Mutating a nanobody against a bacterial DUF2442 domain-containing protein

Target sequence: MIWITEAEYIREYKIRLVFNTGAEGIADLEDVLKNDKREIFRLTAKPGNFTKFRVEADTLVWDTGLDLAPEFLFDCVKLGEMVRG

Starting nanobody, numbered sequentially along the chain: QVQLVESGGGLVQAGGSLRLSCAVSGRSSFRYPIGWFRQAPGKEREFVAGISSSGGTTYVADSAKGRFTISRDNAKNSVYLQMDSLKPEDTALYYCAADRFRGSDISTEPENYYYWGQGTQVTVSS

The two are predicted to dock like this:
Amino acid sequence: MIWITEAEYIREYKIRLVFNTGAEGIADLEDVLKNDKREIFRLTAKPGNFTKFRVEADTLVWDTGLDLAPEFLFDCVKLGEMVRG
Amino acid sequence: QVQLVESGGGLVQAGGSLRLSCAVSGRSSFRYPIGWFRQAPGKEREFVAGISSSGGTTYVADSAKGRFTISRDNAKNSVYLQMDSLKPEDTALYYCAADRFRGSDISTEPENYYYWGQGTQVTVSS
């Protein structure tokens, strides 16, 4: 069972995430936000909205109401360096 | 971490009915929109129906509209697909899946679904 413990905005659509396992890395959410056609993804992709997130209920939640699965976010970090910490 | 287990598949004659169940378990499992997909041999996985996390919004693919109904009982951690007026072209392996997005909007795209069940076979004889 995996969940997020910390989140820090880096730049563009990149957020550093720390997980309960101790793993950490950078999730690049650009493709996720641009490729999902649902309105909430479009709204969250706006620069003034993307940076307005918090860790709530064990995952990232944006002020727009976007709430992404922790395991999905873990896989997003996997493309970077999450497994090496 | 969400787990999904489908049941209720089987062999049925054309014009008949089946009810598929998807047992959804795991942390915060009630927060996920659930979709039913199907895959016939040699074909791509196809969206059938979806339901929001609360059950307040549903969407059924055109191929199944008027014949299939999706419902949700969060107290039982279950999602149901009622399949009426079945046709041979409905023969497929049926999967339930949970969206990577934990909200009310329903996606028809398989790539937006992160957690998948193993599937239950539905075979409709002519």

All structures and binding effects described here were predicted by computation, not measured.

1. The first mutant carried asparagine in place of Arg27 in CDR1, with tyrosine in place of Phe101 and lysine in place of Arg102 in CDR3. The predicted gain was large, making it the template, the design that later mutants built on and were compared with. Tyr101 kept phenylalanine's packing against the target's Arg38, Ile40, Phe41 and Leu66 and also reached Asp67. Salt bridges to the target's Asp58 and Asp67 disappeared, but Asn27 gained a backbone hydrogen bond to its Met1, and the binder's Ser28 and Ser29 bonded to its Glu71. No single mutation could be credited.

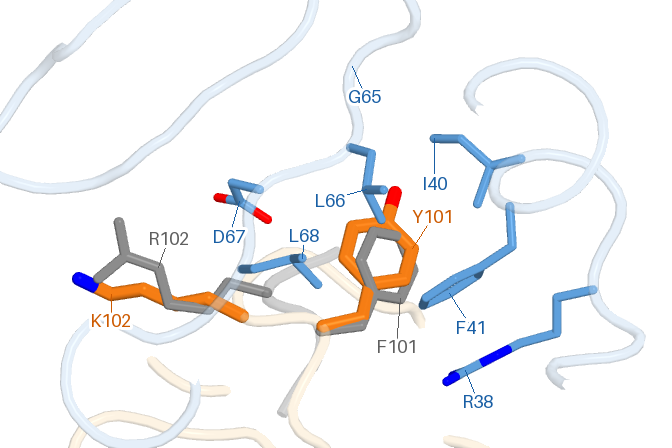
Tyrosine and lysine in place of Phe101 and Arg102 near target Arg38, Phe41 and Asp67, with old side chains gray, new ones orange and target residues blue. Dashes in these pictures mark polar contacts in a single prediction; the text counts only contacts that most of the models share.

2. Tryptophan in place of Arg100, with methionine in place of Tyr101, had a strongly negative predicted effect. The original pair had formed a salt bridge with the target's Asp36 and covered its hydrophobic patch around Phe41. The mutant could not be placed reliably, leaving the cause unresolved.

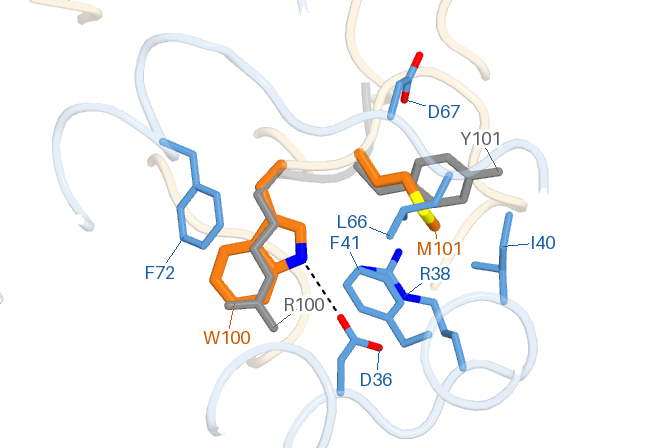
Tryptophan and methionine in place of Arg100 and Tyr101, with target Asp36, Phe41 and Phe72.

3. Serine in place of Arg100 gave a large predicted loss. The backbone hydrogen bond to the target's Ala69 and contact with its Phe72 survived, but the Asp36 salt bridge went, as did CDR1 bonds to target Met1 and Glu71. A small polar side chain may have offered too little in exchange.

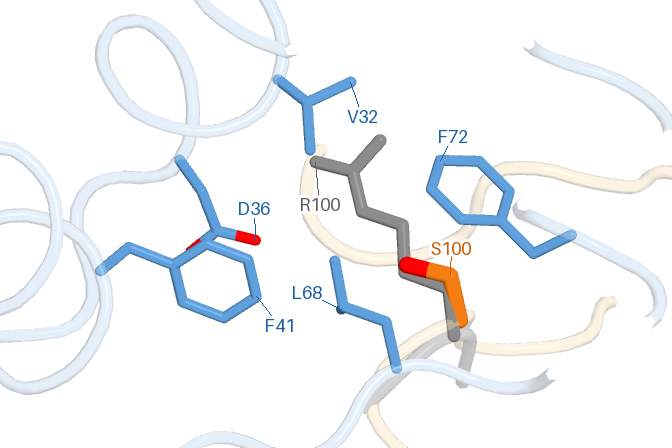
Serine in place of Arg100, with target Val32, Asp36 and Phe72.

4. Asparagine in place of Ser28 was expected to reduce affinity. Serine had hydrogen-bonded to the target's Glu71, whereas asparagine made no lasting contact. The neighboring Asn27 and Ser29 also lost bonds, suggesting that the short hydroxyl side chain had helped seat CDR1.

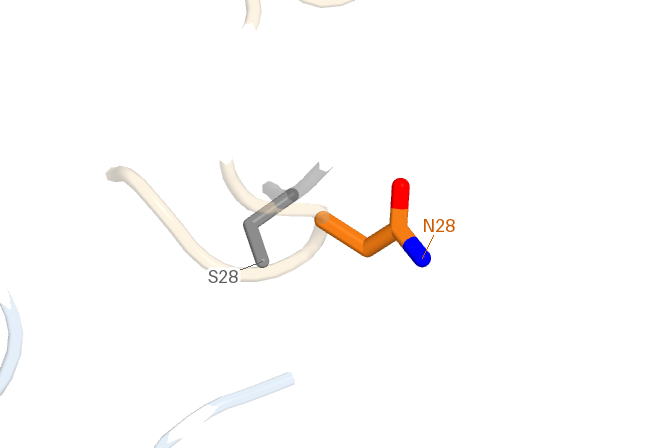
Asparagine in place of Ser28, with the old binder overlaid on the new pose and no target residue close enough to draw.

5. This mutant combined asparagine in place of Ser28, arginine in place of Ser29 and asparagine in place of Arg100. The predicted effect was strongly negative. Positions 28 and 29 both stopped bonding to the target's Glu71, and Asn100, like serine before it, kept its backbone bond but lacked the salt bridge to target Asp36.

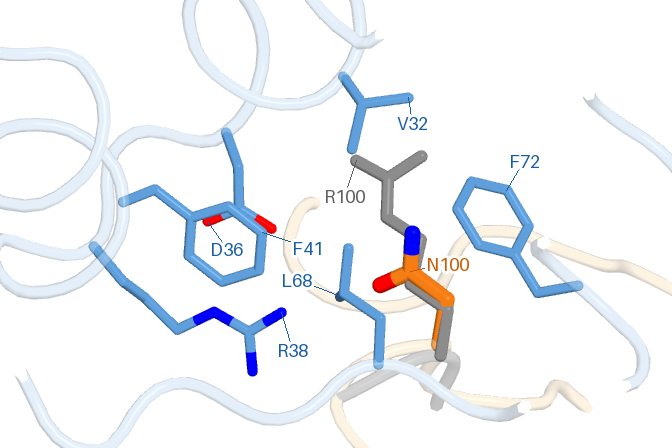
Asparagine in place of Arg100, with target Asp36 and Phe72.

6. With proline in place of Asp99 in CDR3, the predicted loss was large. Aspartate had paired with the target's Arg38, and no dependable pose emerged without it. Proline removes the charge and constrains the backbone, and either could have mattered.

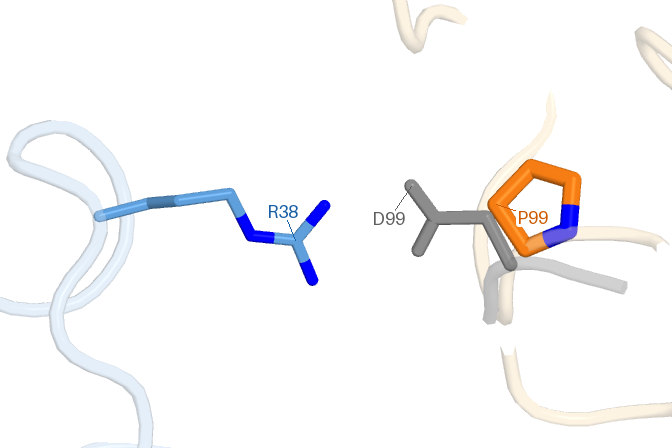
Proline in place of Asp99, with target Arg38.

7. Proline in place of Gly103 and arginine in place of Tyr114, both in CDR3, were expected to reduce affinity sharply. Glycine's backbone had bonded to the target's Asp67, and tyrosine had rested against its Phe72. Proline cannot donate a backbone hydrogen bond, but with the pose uncertain, this was only a possible explanation.

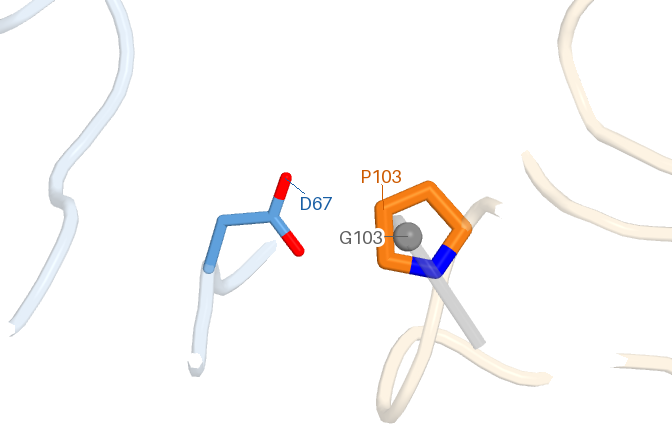
Proline in place of Gly103, overlaid on the template's pose, with target Asp67.

8. Histidine in place of Lys102 brought a predicted loss. It retained the backbone bond to the target's Asp67 and added packing and hydrogen bonding there, while the binder's Asn27 lost its bond to target Met1. The local contacts did not explain the result.

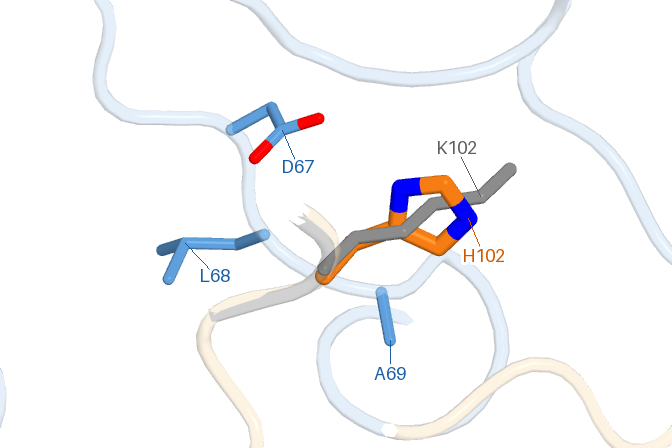
Histidine in place of Lys102, with target Asp67, Leu68 and Ala69.

9. For lysine in place of Tyr101 with aspartate in place of Gly103, the predicted effect was strongly negative. Lysine formed a salt bridge with the target's Asp67 but no longer packed against its Arg38. Asp103 put a negative charge beside that same Asp67, and CDR1 lost hydrogen bonds. Repulsion and removal of the aromatic ring were both plausible costs.

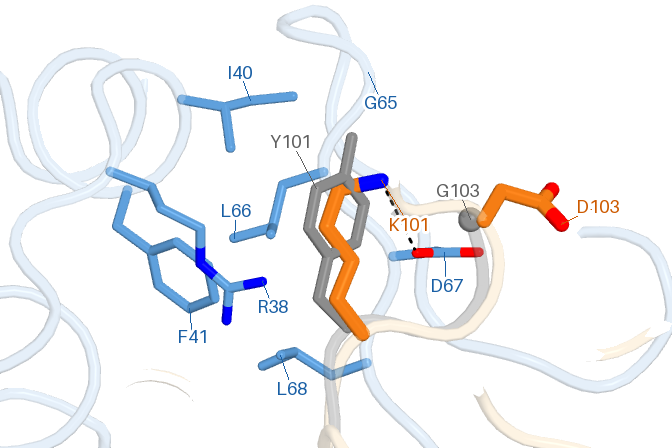
Lysine and aspartate in place of Tyr101 and Gly103, with target Arg38, Phe41 and Asp67.

10. Serine in place of Tyr32 in CDR1 and aspartate in place of Ser104 in CDR3 produced a large predicted loss. Tyrosine had lain against the target's Ala69 and Glu71, bonding to the latter, and Ser104 had bonded to its Arg38. No trustworthy pose showed what replaced these contacts.

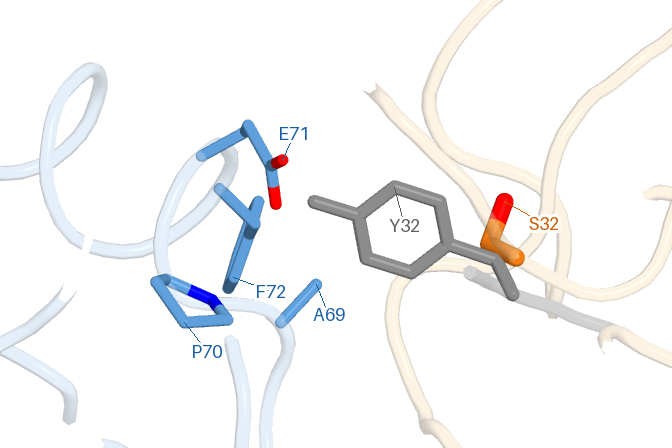
Serine in place of Tyr32, with target Ala69 and Glu71.

11. Serine in place of Gly103 and histidine in place of Asn112, both in CDR3, were expected to enhance affinity, and this mutant became the template. Ser103 kept the backbone bond to the target's Asp67 and added hydrogen bonding, as suits a hydroxyl beside a carboxylate. His112 still packed against the target's Arg38 and gained a backbone bond to it. Either mutation could have been responsible.

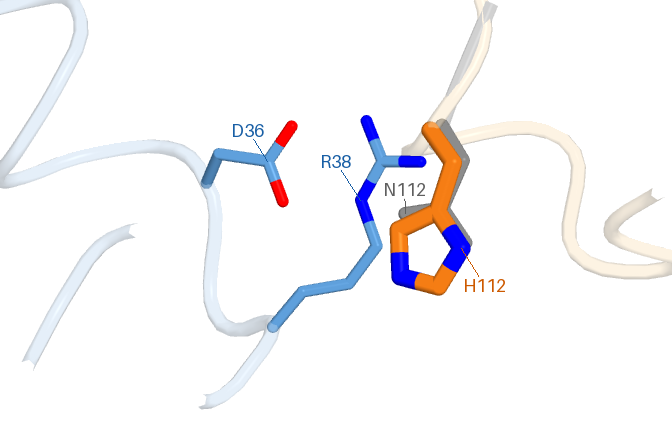
Histidine in place of Asn112, with target Asp36 and Arg38.

12. Phenylalanine in place of Asn27, with lysine in place of Tyr32, had a negative predicted effect. Phe27 reached the target's Glu71, which asparagine had not, but Lys32 lost tyrosine's contacts with Glu71 and only grazed target Ala69. An opposite charge apparently did not substitute for the ring.

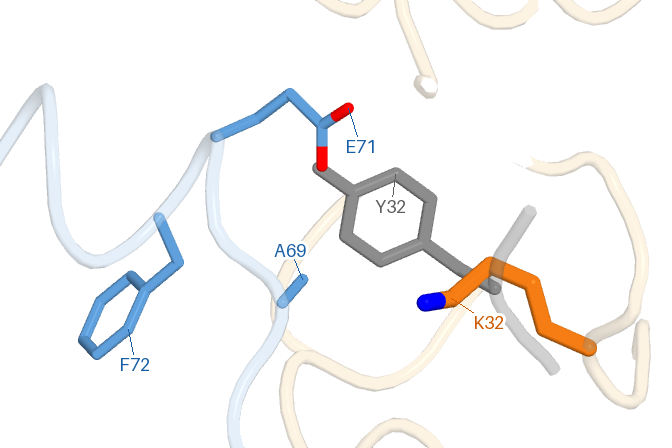
Lysine in place of Tyr32, with target Ala69 and Glu71.

13. Valine in place of Arg100 gave a predicted gain and was carried forward. In the template, arginine had been packing against the target's Val32 and Phe72 without its earlier salt bridge. Valine kept the Phe72 contact and the backbone bond to target Ala69, while the binder's Tyr114 gained a bond to target Asp36. A compact nonpolar group may have suited this site better than serine or asparagine, although those were tried on an earlier template.

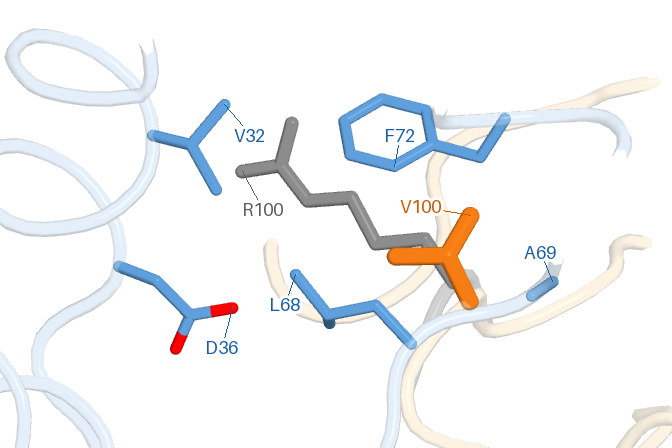
Valine in place of Arg100, with target Val32, Asp36, Ala69 and Phe72.

14. This mutant had phenylalanine in place of Tyr32, glutamine in place of Lys102 and alanine in place of Pro110. The predicted effect was negative. Phe32 kept its packing but could not hydrogen-bond to the target's Glu71, and position 110 made no sustained contact before or after. The binder's positions 101 to 103 all lost hold of target Asp67, a likely source of the cost.

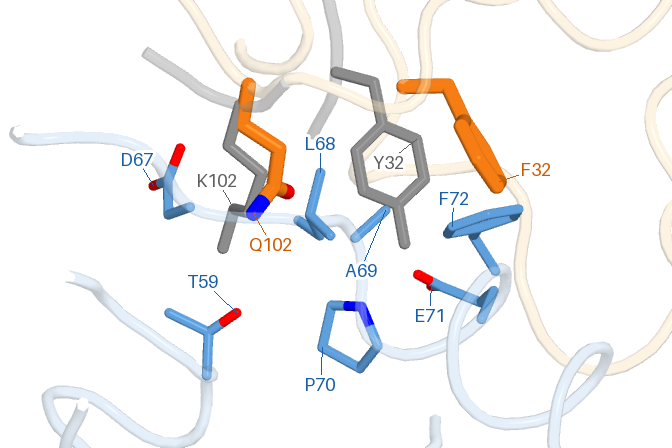
Glutamine and phenylalanine in place of Lys102 and Tyr32, with target Asp67, Ala69 and Glu71.

15. Serine in place of Phe30 in CDR1, with phenylalanine in place of Tyr32, yielded a predicted gain and a new template. Neither residue at position 30 engaged the target steadily, and Phe32 packed against target Ala69 and Glu71 without tyrosine's hydrogen bond. The contacts did not account for the gain, but suggested that the hydroxyl was dispensable.

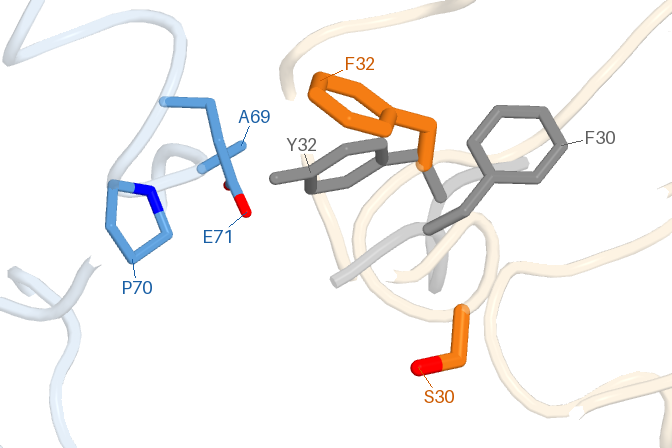
Phenylalanine and serine in place of Tyr32 and Phe30, with target Ala69, Pro70 and Glu71.

16. Valine in place of Phe32, alanine in place of Tyr101 and proline in place of Ser104 were expected to reduce affinity greatly. Where the rings had packed, the smaller side chains only brushed the target's Ala69 and its patch around Phe41. Pro104 also lost serine's bond to target Arg38, so the costs could not be separated.

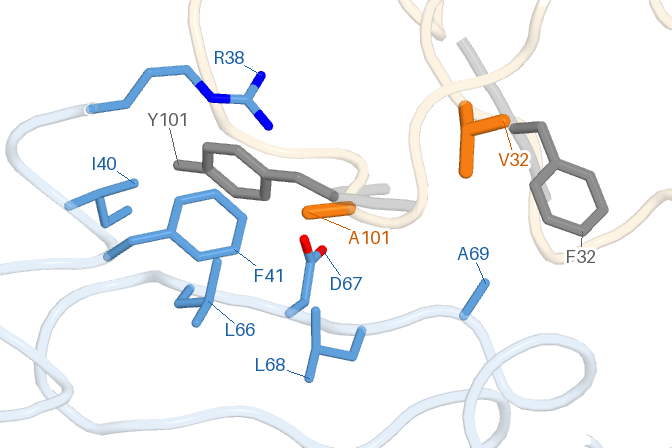
Alanine and valine in place of Tyr101 and Phe32, with target Ile40, Phe41, Leu66 and Ala69.

17. Tyrosine in place of Asp99, with aspartate in place of Lys102, gave a large predicted loss. The mutations removed the salt-bridge partner of the target's Arg38 and put an acid where the backbone had bonded to its Asp67. Both could have hurt, though no reliable pose supported either explanation.

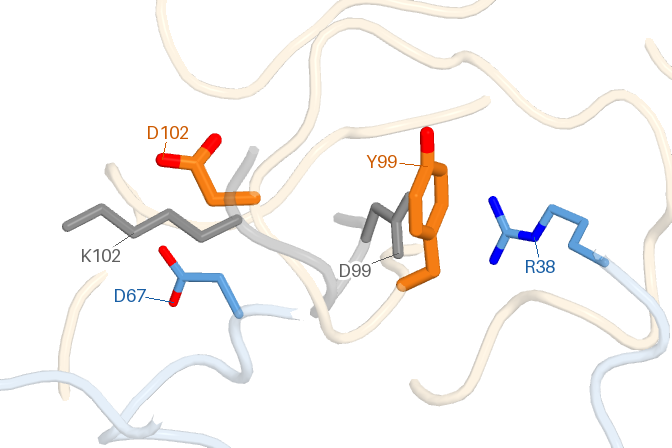
Aspartate and tyrosine in place of Lys102 and Asp99, with target Arg38 and Asp67.

18. With arginine in place of Val100, isoleucine in place of Tyr101 and asparagine in place of His112, the predicted effect was strongly negative. Arginine regained the salt bridge to the target's Asp36 but sat near its like-charged Arg38. Ile101 missed target Ile40 and Asp67, which tyrosine had reached, while Asn112 kept histidine's contacts. Repulsion and reduced packing may have outweighed the salt bridge.

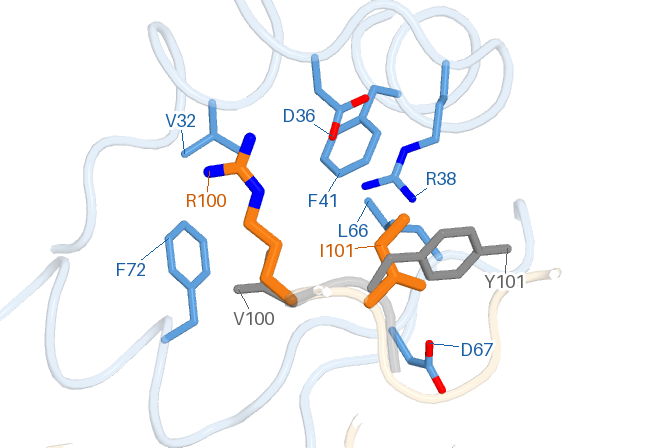
Isoleucine and arginine in place of Tyr101 and Val100, with target Asp36, Arg38 and Phe41.

The best design overall was mutant 15, with a confidently modelled interface and a large predicted gain over the start. It had accumulated Asn27, Ser30, Phe32, Val100, Tyr101, Lys102, Ser103 and His112.

Final sequence: QVQLVESGGGLVQAGGSLRLSCAVSGNSSSRFPIGWFRQAPGKEREFVAGISSSGGTTYVADSAKGRFTISRDNAKNSVYLQMDSLKPEDTALYYCAADVYKSSDISTEPEHYYYWGQGTQVTVSS

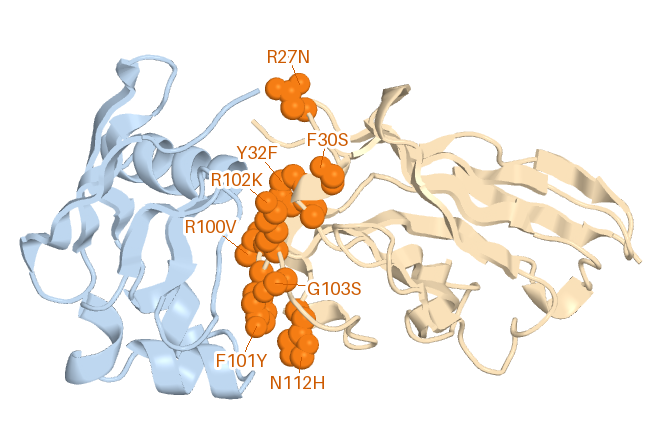
The final complex, with the target pale blue, the binder pale orange and side chains differing from the start as orange spheres.

The predictions favored an interface centered on CDR3: an acid at binder position 99 facing the target's Arg38, a compact nonpolar residue at 100 against its Phe72, and an aromatic ring at 101 over its Ile40, Phe41 and Leu66. Backbone bonds from positions 100, 102 and 103 held the target's Ala69 and Asp67, with lysine preferred at 102 and a serine hydroxyl accommodated at 103. The binder's Ser104 and His112 supported the Arg38 contact, and its Tyr114 and Tyr115 packed against Phe72. In CDR1, the predictions favored serine at 28 and a ring at 32 against the target's Ala69 and Glu71.

They disfavored small polar residues at 100, proline at 99 and, in the combinations tried, proline at 103 or 104, nonaromatic residues at 32 or 101, and acids near the target's Asp67. Extra salt bridges or hydrogen bonds alone did not ensure a predicted gain.